The target is Fasciclin, from bacteria.

Target sequence: MFNNLSKTLSVLFATLLFTAFAQANHHEMKRDIVDVAAENGSFTTLVTAVKAAGLVETLKGDGPFTVFAPTDEAFAALPEGTVDMLLKPENKDKLVAVLTYHVVPGKIMATEVMKLNSAETVQGEAVMIAIDDGNVMINNAKVAMPDVEASNGVIHVIDKVLLPK

Starting nanobody, numbered sequentially along its chain: QWQLVESGGGLVQAGGSLRLSCTASGFTLSRKQMAWYRQTAGNEREWVAFIFAGDITNYAKSVKGRFTISRDNAKNTVYLQMNSLKPEDTAVYYCATLIEGSWTEENLHWGQGTPVTVSS

Co-folded model of the target and the binder:
């Protein structure tokens, strides 16, 4: 009687551990850049803009991508009305240009970013990269949180919106 | 077993047109970022055009307005339509994609190349 109960309990315990491990790995592997940004409460303006620009399919592609992601605070620091203007349907091409200026093809972790003087963006113009007082600068934006990984790339959180020329 | 095969190269007179194809096997192009590069003798490979999922495209300044990159997902093929060809467009043309890592020549998966000669 006790041997059967012990065997049953051991099987259930091992099954629960295996299932939990598998679910954790599956969830991590499926979170693309758009998912990571959307699930984080700090990027609501960015996610709205990506949707309005029609870039969801692009950023859910296999990539890999490096995304310099401005926070909601970074968008709020733009001149009043700037975000509203960019979101108007007649300005979609300008919105696409601004957003793709935040995207670099390939996965570039912070240690590799620090070695670069510039990076070519999906928009076509380069961003300039420098170290200023120990901070990684992308043009005039500071990288506040580097190396936020996604299944199709990496996000570097920045404190200002990047504007092409 | 990932493979890219370019085709469509050849000899063409200045002002003429060619369409290059890049067909993938072992993976699906629809979600990939794909590029065309070209290489002249004694020089490094030069980027020509990008295409991304959702058909966002970009071009090198030297070819913008003359070349068009496109994709047919049903054929798992990327095209480069080259119009108004000039002798300086003479090169071996390569398609490339990235599976992982940074966008560098050593990390890219390359096709074998298709030569294009533009005569004056």
């Amino acid at each position: 009687m006790f041997n059967n109960l012990s065997k049953t309990l051991s099987v259930l315990f091992a099954t629960l551990l295996f299932t939990a491990f598998a679910q954790a790995n599956h969830h991590e592997m499926k979170r693309d850049i758009v998912d990571v940004a959307a699930e984080n409460g700090s990027f609501t303006t960015l996610v709205t803009a990506v949707k309005a620009a029609g870039l969801v399919e692009t950023l859910k592609g296999d990539g890999p991508f490096t995304v310099f992601a401005p926070t909601d605070e970074a968008f709020a620091a733009l001149p009043e009305g700037t975000v509203d203007m960019l979101l108007k349907p007649e300005n979609k091409d300008k919105l696409v240009a601004v957003l793709t200026y935040h995207v670099v093809p390939g996965k570039i972790m912070a240690t590799e970013v620090m070695k670069l003087n510039s990076a070519e963006t999906v928009q076509g113009e380069a961003v300039m990269i420098a170290i200023d007082d120990g901070n990684v600068m992308i043009n005039n934006a500071k990288v506040a949180m580097p190396d936020v990984e996604a299944s199709n790339g990496v996000i570097h959180v920045i404190d200002k919106v990047l504007l092409p020329k | 077993q990932w493979q890219l095969v370019e085709s469509g190269g050849g000899l063409v007179q200045a002002g003429g047109s060619l369409r290059l194809s890049c067909t993938a096997s072992g993976f699906t192009l629809s979600r990939k970022q794909m590029a065309w590069y070209r290489q002249t003798a004694g020089n490094e490979r030069e980027w020509v055009a990008f295409i991304f999922a959702g058909d966002i495209t970009n071009y090198a300044k030297s070819v913008k307005g003359r070349f068009t990159i496109s994709r047919d997902n049903a054929k798992n093929t990327v095209y480069l339509q080259m119009n108004s060809l000039k002798p300086e467009d003479t090169a071996v043309y390569y398609c490339a994609t990235l599976i992982e890592g940074s966008w560098t020549e050593e990390n890219l998966h390359w096709g074998q190349g298709t030569p294009v000669t533009v005569s004056s």

Nothing here comes from measurement; every structure and outcome is a computed prediction.

Does the binder lose or gain predicted affinity on changing glutamine 33 to isoleucine and leucine 98 to serine?

Prediction: It loses a great deal. In the starting design, Gln33 in CDR1 hydrogen-bonds to the backbone of the target's Gly63 and Pro64, and Leu98 in CDR3 rests against that proline. Isoleucine cannot make those bonds and serine offers little nonpolar surface, but with no reliable model of the complex, neither can be singled out.

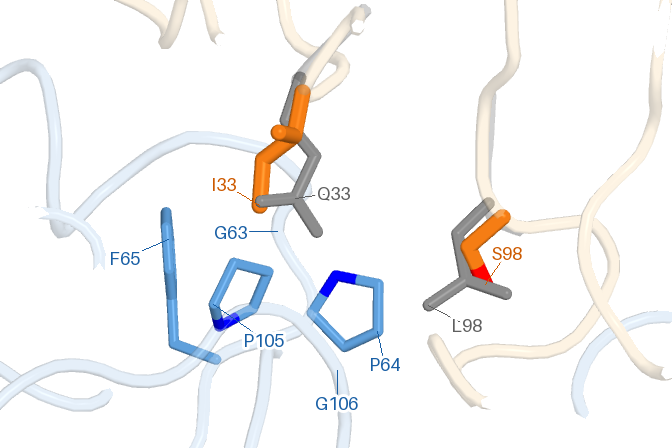
Glutamine 33 to isoleucine and leucine 98 to serine near target Gly63 and Pro64, with old side chains gray, new ones orange and target residues blue. Only one of the repeated predictions is pictured each time, with dashes for its possible hydrogen bonds; the text counts only contacts that most of the models share.

Would you expect isoleucine 56 to asparagine, with glutamate 100 to phenylalanine, to strengthen, weaken or preserve binding?

Prediction: Binding weakens sharply, so the start remains the best design so far. Ile56 in CDR2 lies against the target's Leu55, while Glu100 in CDR3 only grazes the target's Pro64. A polar asparagine may suit that leucine poorly, though the variant's placement is uncertain and the phenylalanine could also contribute.

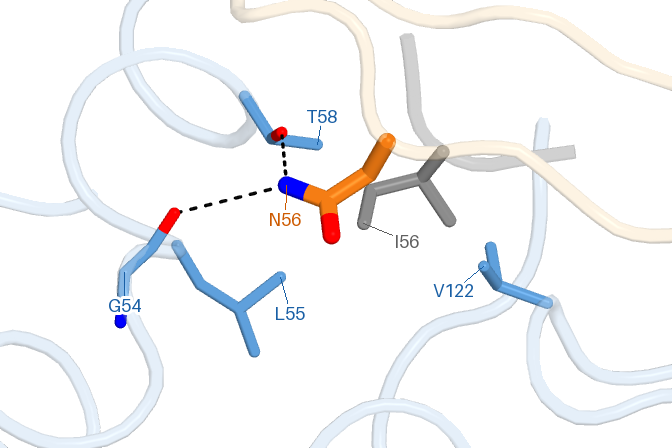
Isoleucine 56 to asparagine near target Leu55 and Thr58.

Does the binder hold on as well with glutamine 33 to tyrosine, alanine 53 to histidine and glycine 54 to arginine?

Prediction: No, far less well. In CDR2, the backbone of Ala53 hydrogen-bonds to the target's Thr58, and Gly54 skims the target's Glu57 and Thr58. All three replacements add bulk, so crowding is plausible, although no dependable structure confirms it.

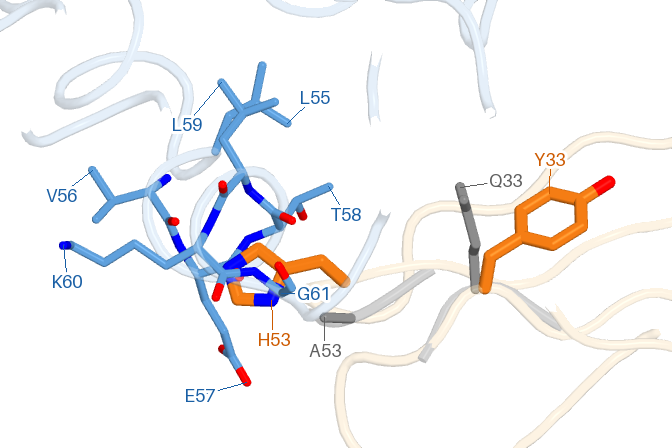
Glutamine 33 to tyrosine and alanine 53 to histidine, overlaid on the earlier pose near target Glu57, Thr58 and Lys60.

Is there any binding penalty for isoleucine 56 to leucine and serine 102 to alanine?

Prediction: None; there is a gain, and this becomes the best design so far. Leu56 keeps the contact with the target's Leu55 and adds one with its Thr58. Position 102 in CDR3 only brushes the target's Gly106, Lys107 and Ile108, before and after. Leucine's different branching may fit this patch better, but the two replacements are not tested apart. Both carry forward.

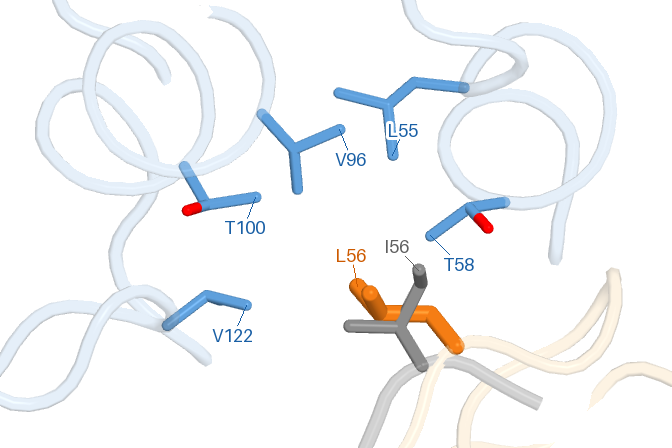
Isoleucine 56 to leucine near target Leu55 and Thr58.

True or false: alanine 53 to glutamine, glycine 54 to serine and isoleucine 99 to leucine make a weaker binder?

Prediction: True, much weaker than the best design so far. The two small CDR2 residues beside the target's Thr58 grow again, while Ile99 in CDR3 has only a glancing contact with the target's Pro64 to lose. Limited room around CDR2 is a reasonable guess, though the variant's contacts are unresolved.

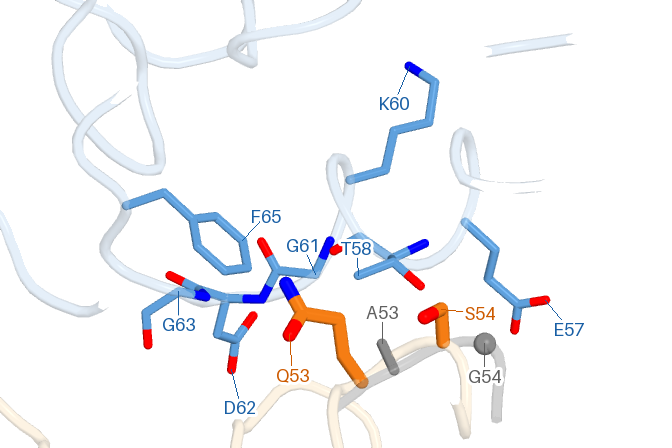
Alanine 53 to glutamine and glycine 54 to serine, overlaid on the earlier pose near target Glu57 and Thr58.

Is affinity lost or gained with glutamine 33 to serine, glycine 54 to aspartate and glycine 101 to glutamate?

Prediction: Much is lost, and no clear binding arrangement emerges. Gly101 in CDR3 normally shares a backbone hydrogen bond with the target's Lys107. Glutamate might seem a good partner for lysine, but that bond may need a backbone shape that favors glycine. Shortening Gln33 or putting a negative charge near the target's Glu57 could equally be responsible.

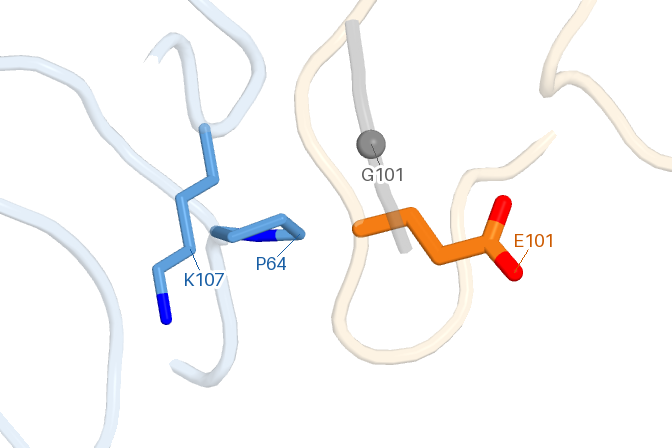
Glycine 101 to glutamate, overlaid on the earlier pose near target Pro64 and Lys107.

By your estimate, do arginine 31 to lysine and phenylalanine 52 to leucine strengthen, weaken or preserve binding?

Prediction: They weaken it greatly. Arg31 in CDR1 forms a salt bridge with the target's Asp62 and hydrogen-bonds to its Lys60 backbone. Phe52 in CDR2 sits against the target's Thr58, Phe65 and Val122. Lysine keeps the charge but lacks arginine's broad set of hydrogen-bond donors, and leucine is smaller than phenylalanine. Without a trustworthy pose, this trial cannot say which matters.

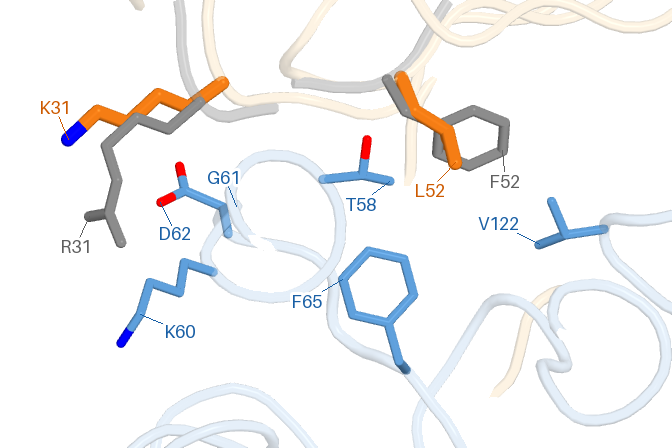
Arginine 31 to lysine and phenylalanine 52 to leucine near target Lys60, Asp62, Phe65 and Val122.

With arginine 31 to asparagine and glycine 54 to asparagine, is the target held as firmly as before?

Prediction: No, much more loosely. A neutral asparagine cannot reproduce Arg31's salt bridge to the target's Asp62, and position 54 again acquires a side chain near the target's Glu57. Either could explain the drop, as the new contacts cannot be assigned.

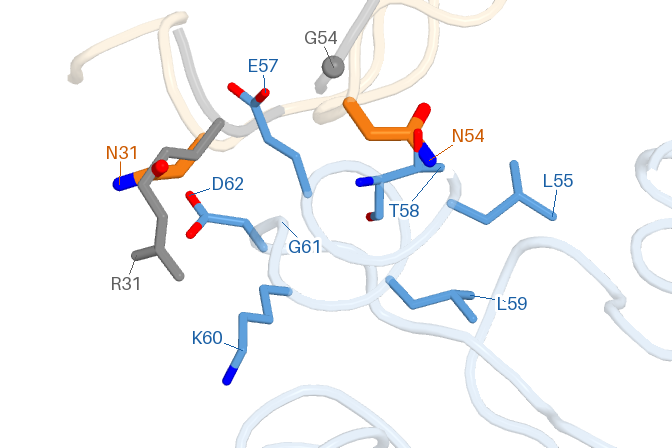
Arginine 31 to asparagine and glycine 54 to asparagine, overlaid on the earlier pose near target Glu57, Lys60 and Asp62.

Do alanine 53 to glycine and leucine 98 to tryptophan carry a binding penalty?

Prediction: Yes, a heavy one, with no settled placement on the target. Glycine could still make Ala53's backbone bond to the target's Thr58, but may loosen the loop. Tryptophan may be too large for the spot where Leu98 meets the target's Pro64.

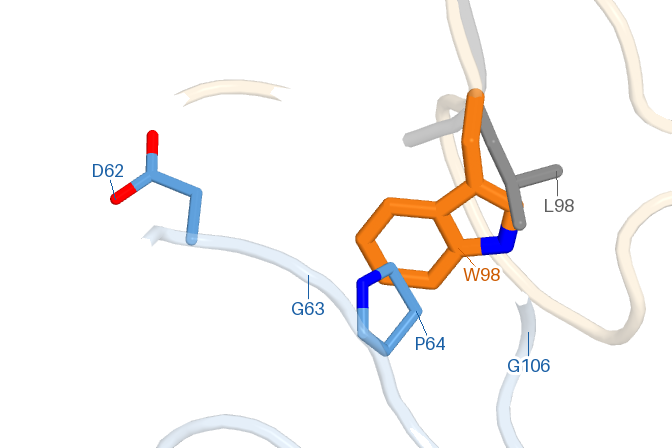
Leucine 98 to tryptophan, overlaid on the earlier pose near target Gly63 and Pro64.

True or false: binding suffers with lysine 32 to arginine, leucine 98 to valine and glutamate 100 to valine?

Prediction: True, and severely. Lys32 in CDR1 also forms a salt bridge with the target's Asp62, while Leu98 and, marginally, Glu100 meet the target's Pro64. Arginine preserves the charge at 32 and valine the nonpolar character at 98, so shape and reach may matter, but the modelled complex is too uncertain to tell.

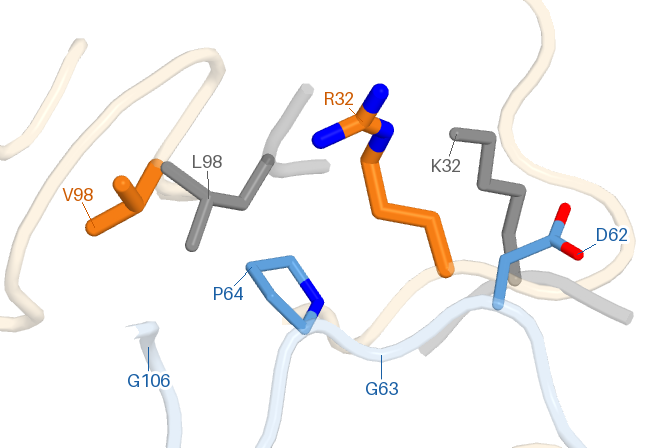
Leucine 98 to valine and lysine 32 to arginine near target Asp62 and Pro64.

Does affinity fall or rise with glutamine 33 to isoleucine, phenylalanine 52 to leucine and glutamate 100 to aspartate?

Prediction: It rises, and all three replacements join the best design so far. Ile33 gives up glutamine's hydrogen bonds, stays against the target's Gly63 and reaches its Phe65 and Pro105. Leu52 retains the contacts with the target's Thr58, Phe65 and Val122, and the binder's unchanged Phe50 now meets that valine too. Asp100 only skirts the target's Pro64 and Lys107.

Fuller nonpolar packing is a plausible cause, though no replacement is isolated. Ile33 and Leu52 each appear in an earlier losing variant, so either their partners there, Ser98 and Lys31, cause those losses, or the two depend on this combination.

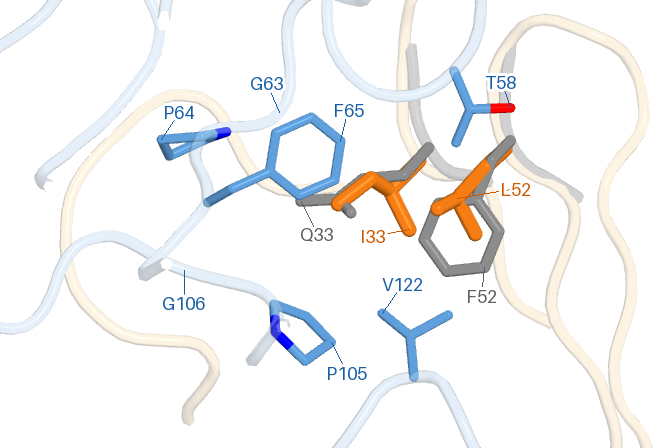
Glutamine 33 to isoleucine and phenylalanine 52 to leucine near target Phe65, Pro105 and Val122.

Would you judge that phenylalanine 50 to tyrosine, alanine 102 to glutamine and tryptophan 103 to asparagine strengthen, weaken or preserve binding?

Prediction: They weaken it markedly. Phe50 in CDR2 touches the target's Val122, and Trp103 in CDR3 leans on the target's Pro105. Aromatic rings pair well with proline, so losing tryptophan may be costly. With the new geometry undetermined, the added hydroxyl at 50 and the longer side chain at 102 remain suspects.

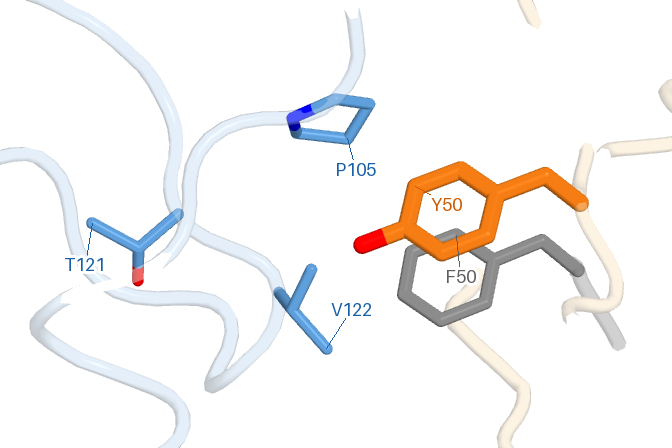
Phenylalanine 50 to tyrosine near target Pro105 and Val122.

Does the binder keep its grip after asparagine 58 to valine, aspartate 100 to tyrosine and tryptophan 103 to tyrosine?

Prediction: No, its grip is far poorer. Asn58 in CDR2 hydrogen-bonds to the backbone of the target's Val122 and Gln123, which a valine side chain cannot do. The ring facing the target's Pro105 also shrinks, and position 100 grows. No convincing model of the complex separates these effects.

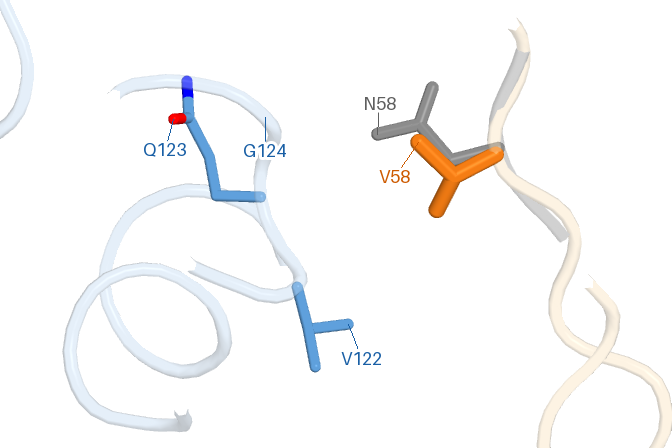
Asparagine 58 to valine, overlaid on the earlier pose near target Val122 and Gln123.

Any cost to binding from phenylalanine 50 to tryptophan and leucine 56 to glycine?

Prediction: Yes, a large one. Glycine removes the side chain that covers the target's Leu55 and Thr58, and tryptophan may crowd the target's Val122. Both readings rest on the earlier contacts, since this variant's position is unclear.

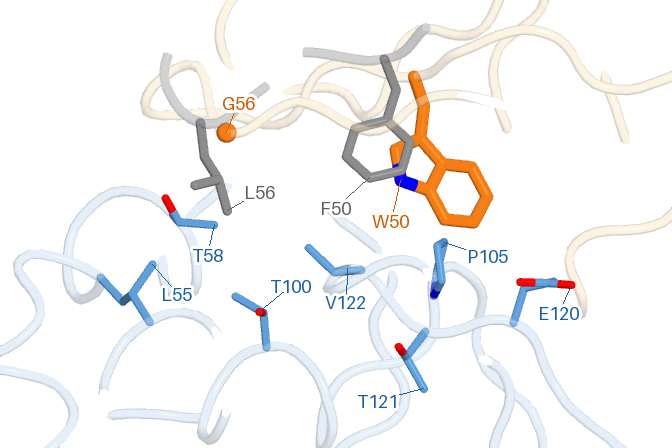
Phenylalanine 50 to tryptophan and leucine 56 to glycine near target Leu55, Thr58 and Val122.

True or false: arginine 31 to lysine and asparagine 58 to isoleucine weaken the binder?

Prediction: True, by a wide margin. Lys31 still touches the target's Asp62 and keeps their backbone hydrogen bond, but loses the salt bridge, along with the bond to the target's Lys60 and the contact with its Gly61. Ile58 rests on the target's Val122 in place of asparagine's hydrogen bonds, and the binder's Phe50 loses its contact with that valine. The new packing apparently cannot repay these combined losses.

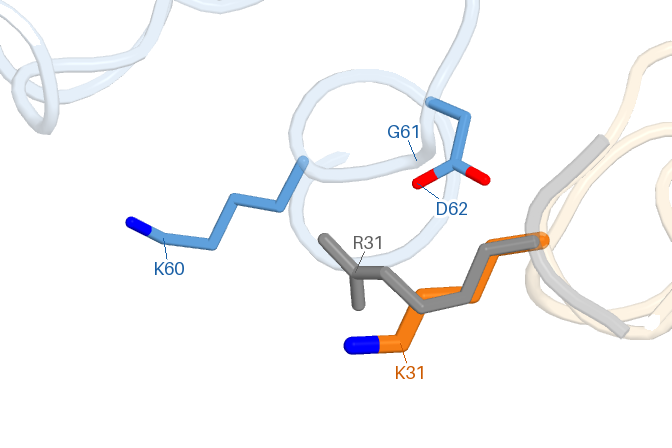
Arginine 31 to lysine near target Lys60, Gly61 and Asp62.

The best design overall carries glutamine 33 to isoleucine, phenylalanine 52 to leucine, isoleucine 56 to leucine, glutamate 100 to aspartate and serine 102 to alanine. It is predicted to bind far better than the start, with a confidently modelled interface.

Final sequence: QWQLVESGGGLVQAGGSLRLSCTASGFTLSRKIMAWYRQTAGNEREWVAFILAGDLTNYAKSVKGRFTISRDNAKNTVYLQMNSLKPEDTAVYYCATLIDGAWTEENLHWGQGTPVTVSS

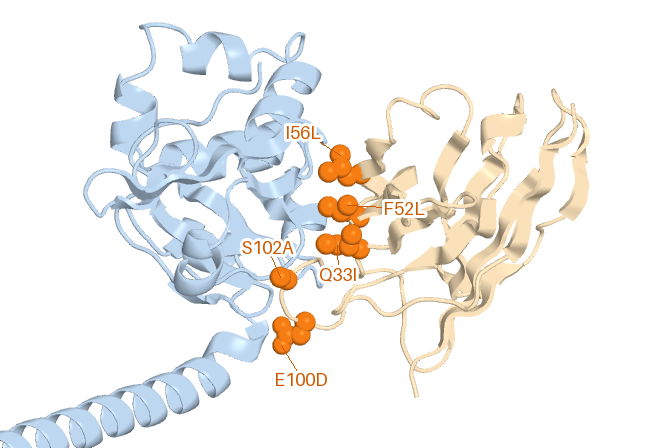
The whole final complex, with the target pale blue, the binder pale orange and side chains that differ from the start as orange spheres.

Against this target, the predictions favor nonpolar packing supported by specific polar contacts. The binder's Ile33, Phe50, Leu52 and Leu56 cover the target's Leu55, Thr58, Phe65, Pro105 and Val122, while its Leu98 and Trp103 meet the target's Pro64 and Pro105. Arg31 and Lys32 supply positive charge for the target's Asp62, and Asn58 bonds to the target's backbone. Small residues are favored at binder positions 53, 54 and 101, where the loops run close to the target.

The predictions argue against enlarging those small residues, making positions 56 or 98 polar, resizing Leu98, shrinking Trp103, or replacing Arg31 or Asn58. Because every trial combines replacements, each of these preferences is an inference from the series as a whole.